The target is a bacterial toxin of the RelE/ParE family, from a type II toxin-antitoxin system. Its binding site combines a strand near the N-terminus with neighboring helices, where hydrophobic side chains lie beside several arginines. The binder is a nanobody, numbered sequentially along its chain. All structures and changes in binding described here are computed, and none has been checked by experiment.

Target sequence: MYRIQLARRAERGLRRIRQGDPTSYQRIAEAIRSLARDPQPAGVVKMAMFDPPAWRLRVGQYRVVYEIHETEVVIVGVNVAPRGEVYR

Starting nanobody: QVQLVESGGGLVQPGGSLRLSCVASGFTIDDYAMNWFRQAPGKEREFVAGVIILIDYIYYADSVKGRFTVSRDDAKNTVYLQMNSLKPEDTGVYYCKRTTYDPGFNLWGQGTQVTVSS

Predicted starting complex, target first:
Amino acid sequence: MYRIQLARRAERGLRRIRQGDPTSYQRIAEAIRSLARDPQPAGVVKMAMFDPPAWRLRVGQYRVVYEIHETEVVIVGVNVAPRGEVYR
Amino acid sequence: QVQLVESGGGLVQPGGSLRLSCVASGFTIDDYAMNWFRQAPGKEREFVAGVIILIDYIYYADSVKGRFTVSRDDAKNTVYLQMNSLKPEDTGVYYCKRTTYDPGFNLWGQGTQVTVSS
């Protein structure tokens, strides 16, 4: 069982989604909690060119980007997919 | 002013219970992880229990699982640590911490003493 950590960018992303899309927020929170038990669920994509390697998981229109460390999963960001589009 | 204030510590016999409170001021706990740490004399602070409120995820150190319970009251901006079946090795100063992965953002309370002794 991994400990979950949130980076500040992930905290901000979650707060924005909570305000603007509370249904998706609940689904994202559940997906993040599940990473503690299984950090490599079906459908996850490894982003091997990063150092350390990053992983991304799709939840509806959103992405959860995270790193897997020895005893913890660090959520680096939560944002709308696709990349490059910013909505406020 | 941004601060955390712990309370509820005291002297208790082995097998007893205490409930610690951590009241936050200057920010809303809803947006953060709130952790409990403890420090025995001559030792480093060690993690006890915490909650990541943004994802409703509670977690415990193995040494306290089944005996301690984290809860919160969002209306009072307060996190609690219910400590049951206390042992002498639980003695120490208990600290509340607002935590993020990023190292420059952490905030500590001043601590509350818990002493478990006959």

In the starting model, the nanobody's CDR2 covers the hydrophobic patch around target Ile4, Leu6, Leu14 and Ile32, CDR3 runs along the strand at Leu6, and CDR1 meets Arg15 and Arg18. Each candidate is compared with the parent sequence, the best design up to that point.

The first candidate is Ile55→Ser, and predicted affinity decreases sharply. In the parent, this CDR2 isoleucine rests against target Ala29, Ile32 and Arg33, with a backbone hydrogen bond to Arg33. The candidate yields no reliable model of the complex. Serine is probably too small and polar to cover this largely nonpolar helix surface.

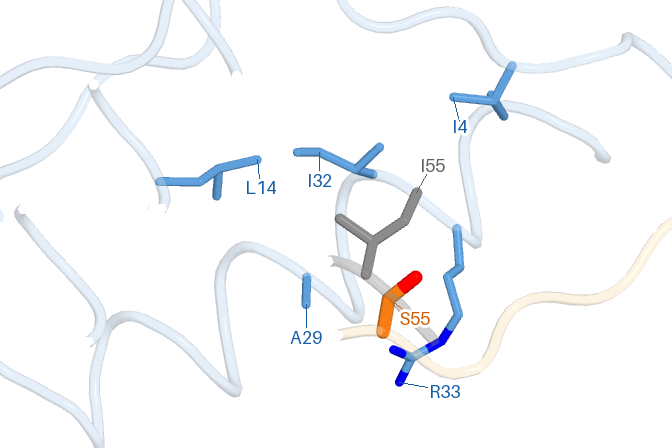
Ile55→Ser overlaid on the parent's pose near target Ala29, Ile32 and Arg33, with the old side chain gray, the new one orange and target residues blue. Only one of the repeated predictions is pictured each time, with dashes for its possible hydrogen bonds; the text counts only contacts that most of the models share.

With Asp31→Tyr/Asp56→Glu, predicted affinity falls steeply. Asp31 in CDR1 lies against target Arg15 and forms a salt bridge with Arg18, whereas Asp56 in CDR2 only grazes Arg33. No dependable binding mode emerges for the pair. Removing a negative charge beside the arginines is a plausible cause, although this candidate cannot separate the substitutions.

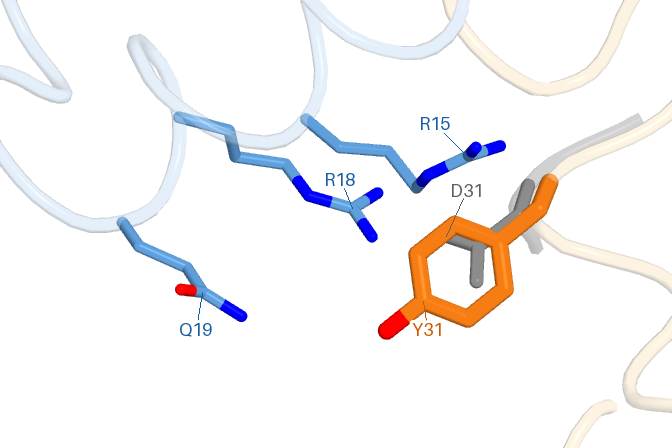
Asp31→Tyr beside target Arg15, Arg18 and Gln19.

Tyr32→Arg, in CDR1, increases predicted affinity. The tyrosine makes only marginal contact with target Glu11. The arginine sits near target Arg15, a normally unfavorable pairing of like charges, while the nanobody's Asp31 switches its salt bridge from Arg18 to Arg15. Attraction to the acidic Glu11 may contribute, but these contacts do not clearly explain the gain. Arg32 enters the parent sequence.

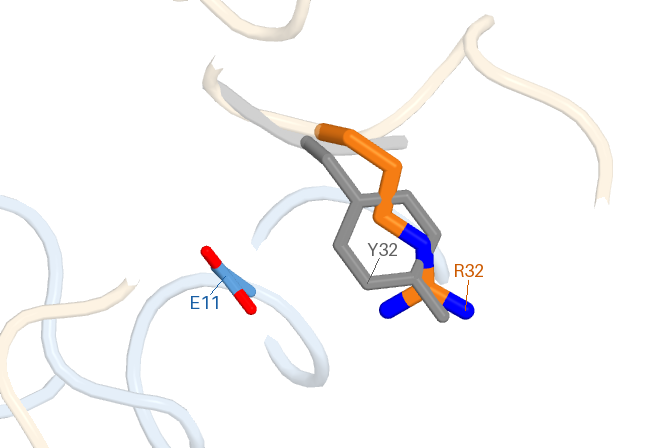
Tyr32→Arg beside target Glu11.

The next candidate, Tyr59→Arg/Thr100→Ser, shows a large decrease in predicted affinity and cannot be placed on the target with confidence. In the parent, Tyr59 of CDR2 lies against target Arg3, while Thr100 of CDR3 hydrogen-bonds to the Leu6 backbone and contacts Arg8. One substitution would bring positive charges together, and the other removes a methyl group while keeping the hydroxyl. Either could contribute.

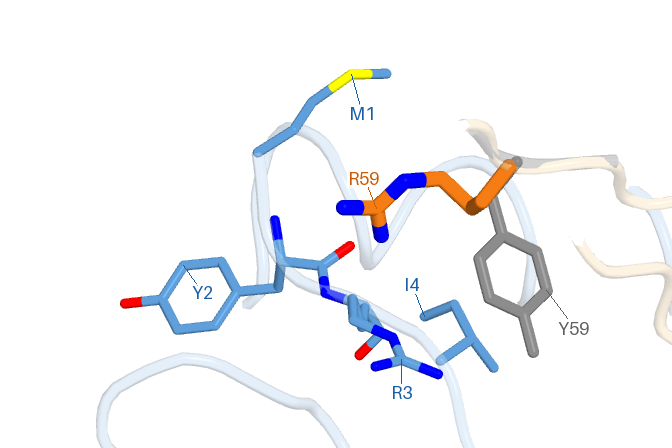
Tyr59→Arg overlaid on the parent's pose near target Met1, Tyr2, Arg3 and Ile4.

For Tyr59→Arg/Tyr101→Glu, predicted affinity is also far lower, and the bound arrangement is uncertain. Besides replacing the tyrosine next to target Arg3, this candidate removes a CDR3 ring that covers target Gln5 and Val74. Tyr101 also pairs its backbone with that of Leu6. Glutamate could keep that hydrogen bond in principle, but is a poor partner for valine. Suspicion falls on the shared Arg59, though it is not isolated here.

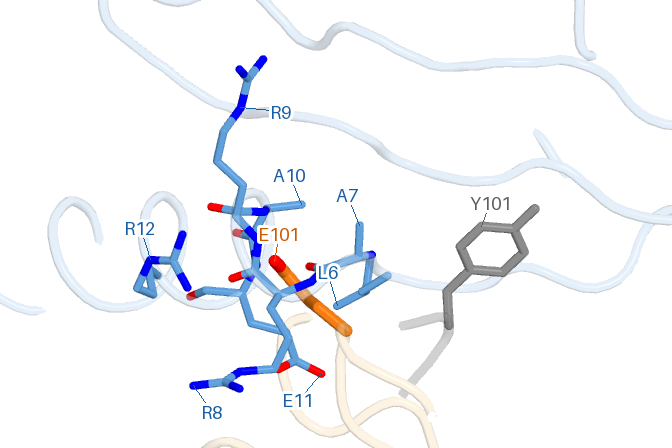
Tyr101→Glu overlaid on the parent's pose near target residues Leu6 through Arg12.

Asp102→Phe greatly decreases predicted affinity. This CDR3 aspartate contacts target Arg8 and hydrogen-bonds to its backbone, whereas phenylalanine makes no persistent contact. The nanobody also loses the backbone bond from Tyr101 to target Leu6 and the contact of Phe105 with Arg8. New interactions between CDR2 and target Tyr2, Arg3 and Arg15 do not compensate. The small polar side chain appears to help hold CDR3 in place.

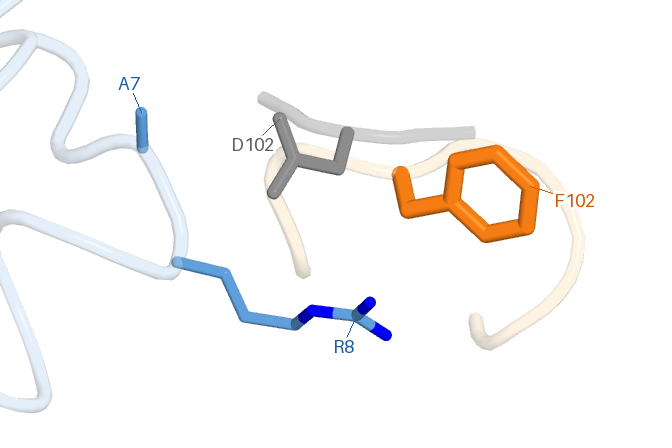
Asp102→Phe beside target Ala7 and Arg8.

Asp56→Glu on its own leaves predicted affinity essentially unchanged, so the parent is kept. The longer side chain brushes target Gln26 as well as Arg33 without engaging either firmly, and the nanobody's Tyr57 loses contact with target Ile4. This tolerance suggests that Asp31→Tyr was the more damaging half of the earlier pair.

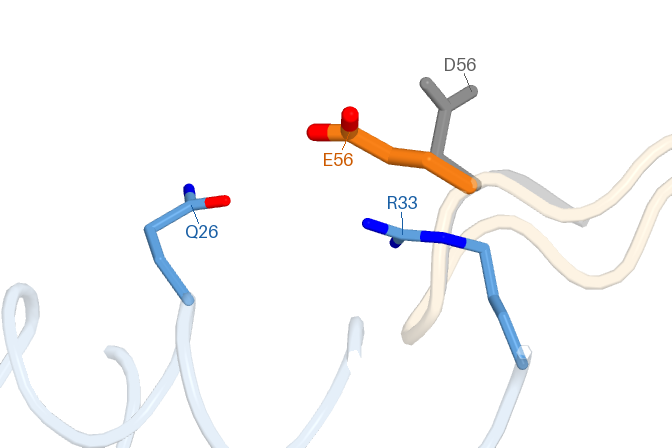
Asp56→Glu beside target Gln26 and Arg33.

Predicted affinity drops heavily with Ile55→Tyr. The parent's isoleucine fits among target Ile4, Ala29 and Ile32 and keeps its backbone bond to Arg33, but the tyrosine candidate has no trustworthy bound structure. Since both a smaller and a larger hydroxyl-bearing residue fare badly, the position seems to require a nonpolar side chain of intermediate size.

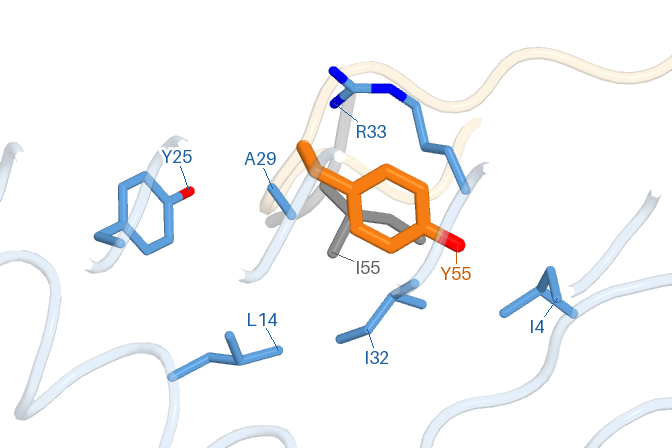
Ile55→Tyr overlaid on the parent's pose among target Ile4, Leu14, Tyr25, Ala29, Ile32 and Arg33.

Substituting Thr99→Asn in CDR3 increases predicted affinity. Threonine only skims target Gln5 and Glu11, while asparagine forms a hydrogen bond with Gln5. Its amide reaches farther than the threonine hydroxyl and can both donate and accept hydrogen bonds, which probably suits it to a glutamine partner. The parent sequence now carries Arg32 and Asn99.

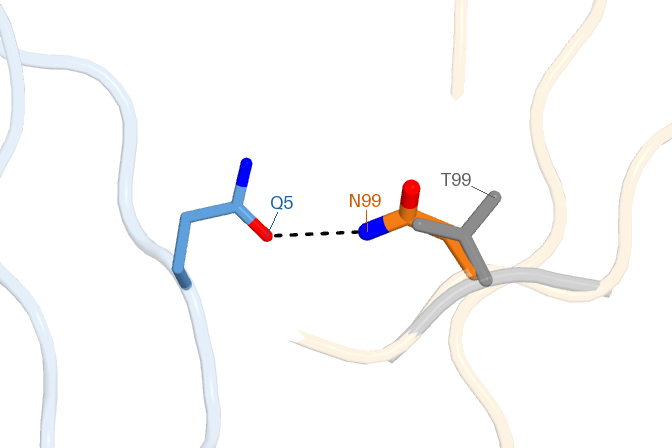
Thr99→Asn beside target Gln5.

Leu54→Thr lowers predicted affinity. In CDR2, the leucine nestles against target Leu6, Glu11 and Leu14. Threonine preserves the backbone hydrogen bond to target Tyr25 but loses those side-chain contacts. The likely cost is the nonpolar surface that a shorter, more polar residue leaves uncovered.

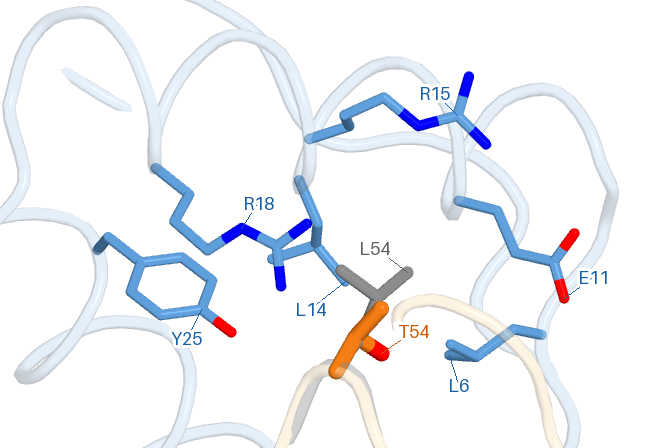
Leu54→Thr among target Leu6, Glu11, Leu14, Arg15, Arg18 and Tyr25.

With Ile52→Gln, predicted affinity decreases. This CDR2 isoleucine spans target Ile4 and Leu6, and glutamine retains only Leu6. The surroundings adjust: the nanobody's Ile55 reaches Ile4, Tyr57 bonds to the target's Tyr2 backbone, and Tyr101 trades its backbone pairing with Leu6 for a bond to Gln5. Asp30 of CDR1 also loses a backbone bond to target Arg18. A polar amide on this hydrophobic patch seems to disturb the fit well beyond its own position.

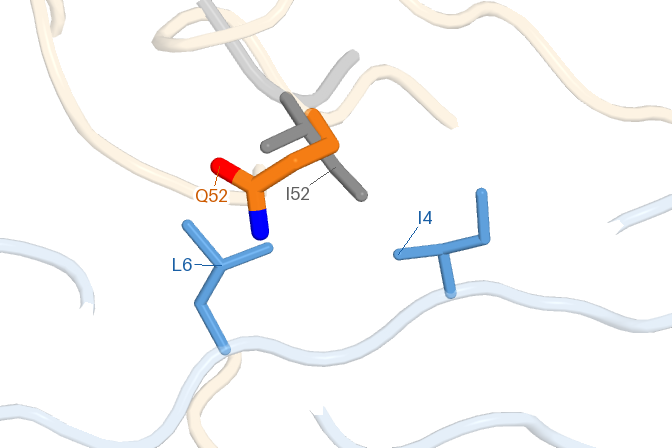
Ile52→Gln beside target Ile4 and Leu6.

Tested alone, Tyr59→Arg produces a large decrease in predicted affinity. The tyrosine's contact with target Arg3 gives way to a complex that cannot be modeled reliably. An aromatic ring can lie favorably against arginine, whereas another arginine is likely to repel it. This substitution could therefore account for both earlier losses in which it appeared, leaving the effects of Ser100 and Glu101 unresolved.

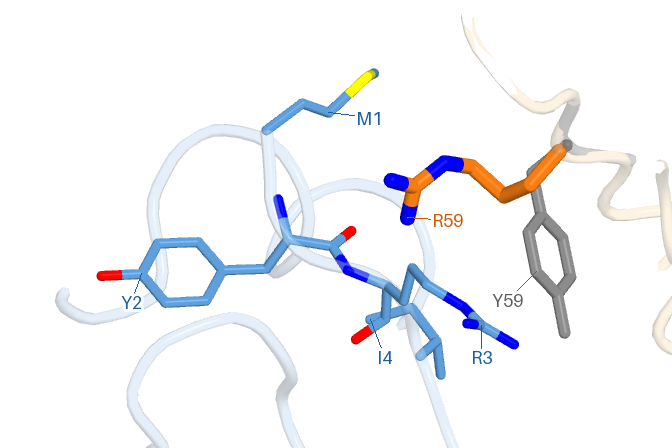
Tyr59→Arg overlaid on the parent's pose beside target Met1, Tyr2, Arg3 and Ile4.

For Leu54→Ile/Phe105→Asp, predicted affinity increases. Ile54 keeps the backbone bond to target Tyr25 and the contact with Leu14, and exchanges Leu6 and Glu11 for Arg15, Arg18 and the Tyr25 side of the patch. In CDR3, Phe105 lies against target Arg8, which Asp105 only grazes. Arg8 now forms a salt bridge with the nanobody's Asp31 and contacts Arg32, which is no longer close to Arg15.

Isoleucine branches near the backbone just as threonine does, so threonine's earlier loss more likely reflects size or polarity than branching. Removing the phenylalanine may also free Arg8 to meet CDR1. Neither substitution can be credited separately, and both join the parent sequence.

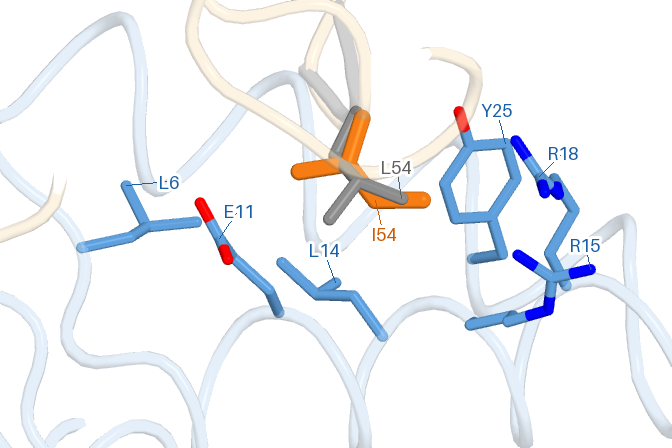
Leu54→Ile among target Leu6, Glu11, Leu14, Arg15, Arg18 and Tyr25.

Asp30→Gln/Asp31→Tyr decreases predicted affinity. In the parent, Asp30 forms salt bridges with target Arg15 and Arg18, and Asp31 with Arg8 and Arg15. Gln30 has only a glancing contact with Arg18, while Tyr31 lies against Arg15 and Arg18 without balancing their charge. The nanobody's Asp105 gains a salt bridge to Arg8, but Ile54 loses contact with Arg18. Neutral contacts appear to be an inadequate replacement for the acidic pair.

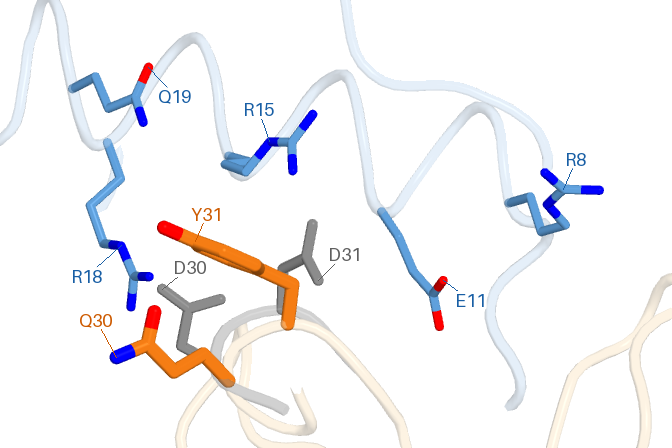
Asp30→Gln and Asp31→Tyr near target Arg8, Glu11, Arg15, Arg18 and Gln19.

The conservative pair Arg32→Lys/Thr100→Ser gives a lower predicted affinity. In this parent, Arg32 rests against target Arg8 despite their like charges and forms a salt bridge with Glu11. Lysine remains near Arg8 but keeps neither favorable interaction. Thr100 by now touches target Gln5, Leu6 and Arg8 only lightly, and serine has no lasting contact.

The nanobody also loses the Asp31 bridge to Arg8 and the Ile54 contact with Arg15, while Asp105 bridges to Arg8 and Tyr101 gains target Ala7. The contacts suggest that arginine's broad guanidinium group matters beyond its charge, but a contribution from Ser100 cannot be excluded.

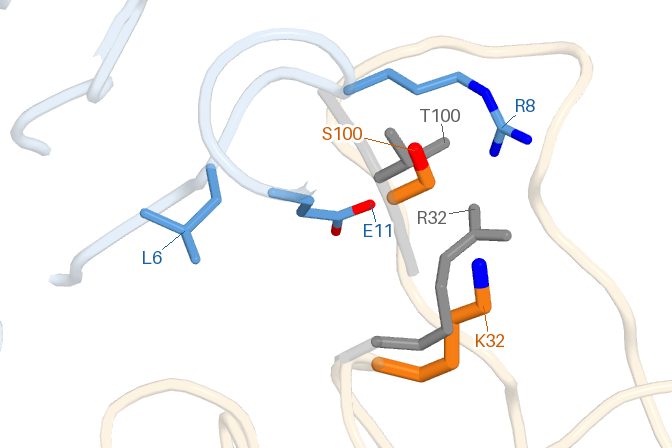
Arg32→Lys and Thr100→Ser near target Leu6, Arg8 and Glu11.

Asp56→Thr has no appreciable effect on predicted affinity and is not retained. Both side chains make only faint contact with target Arg33. Together with the glutamate result, this suggests that neither charge nor exact length matters much at this peripheral position.

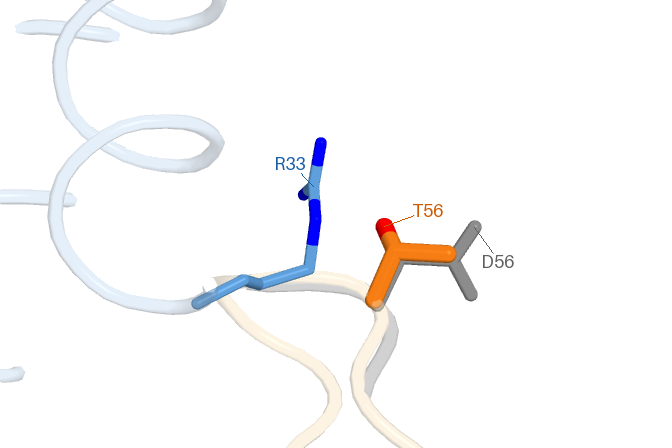
Asp56→Thr beside target Arg33.

With Thr28→Pro, predicted affinity stays about the same, and the parent again stands. This CDR1 threonine just reaches target Arg15, and proline makes no consistent contact. The loop seems to tolerate the more constrained backbone, with little to lose at the edge of the interface.

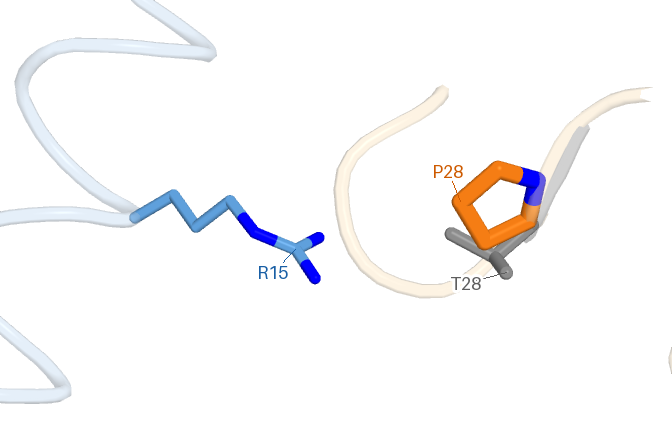
Thr28→Pro beside target Arg15.

The best design overall is Tyr32→Arg/Leu54→Ile/Thr99→Asn/Phe105→Asp. Its predicted affinity is far higher than that of the starting nanobody, and its interface is modeled with confidence.

Final nanobody: QVQLVESGGGLVQPGGSLRLSCVASGFTIDDRAMNWFRQAPGKEREFVAGVIIIIDYIYYADSVKGRFTVSRDDAKNTVYLQMNSLKPEDTGVYYCKRNTYDPGDNLWGQGTQVTVSS

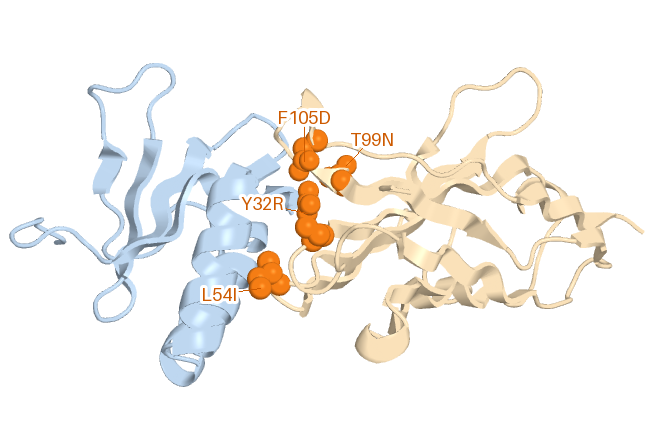
The final complex, with the target pale blue, the nanobody pale orange and side chains that differ from the start shown as orange spheres.

For this target, the predictions favor a hydrophobic CDR2 flanked by charged and hydrogen-bonding contacts. Binder positions 52, 54 and 55 are best served by aliphatic side chains, here isoleucines, covering target Ile4, Leu6, Leu14, Tyr25, Ala29 and Ile32. In CDR1, aspartates at 30 and 31 complement target Arg8, Arg15 and Arg18, while arginine at 32 reaches Glu11. In CDR3, Tyr101 pairs with the target's Leu6 backbone and covers Val74, and Asp102 bonds to the Arg8 backbone. Asparagine is favored at 99, although its bond to target Gln5 is not among the final model's main contacts, and Asp105 is supported only in combination with Ile54.

The predictions argue against polar residues at binder positions 52, 54 and 55, a bulky ring at 55 or 102, neutralizing the CDR1 aspartates, and replacing Tyr59 with arginine next to target Arg3. Positions 28 and 56 tolerate the substitutions tried but offer no predicted gain.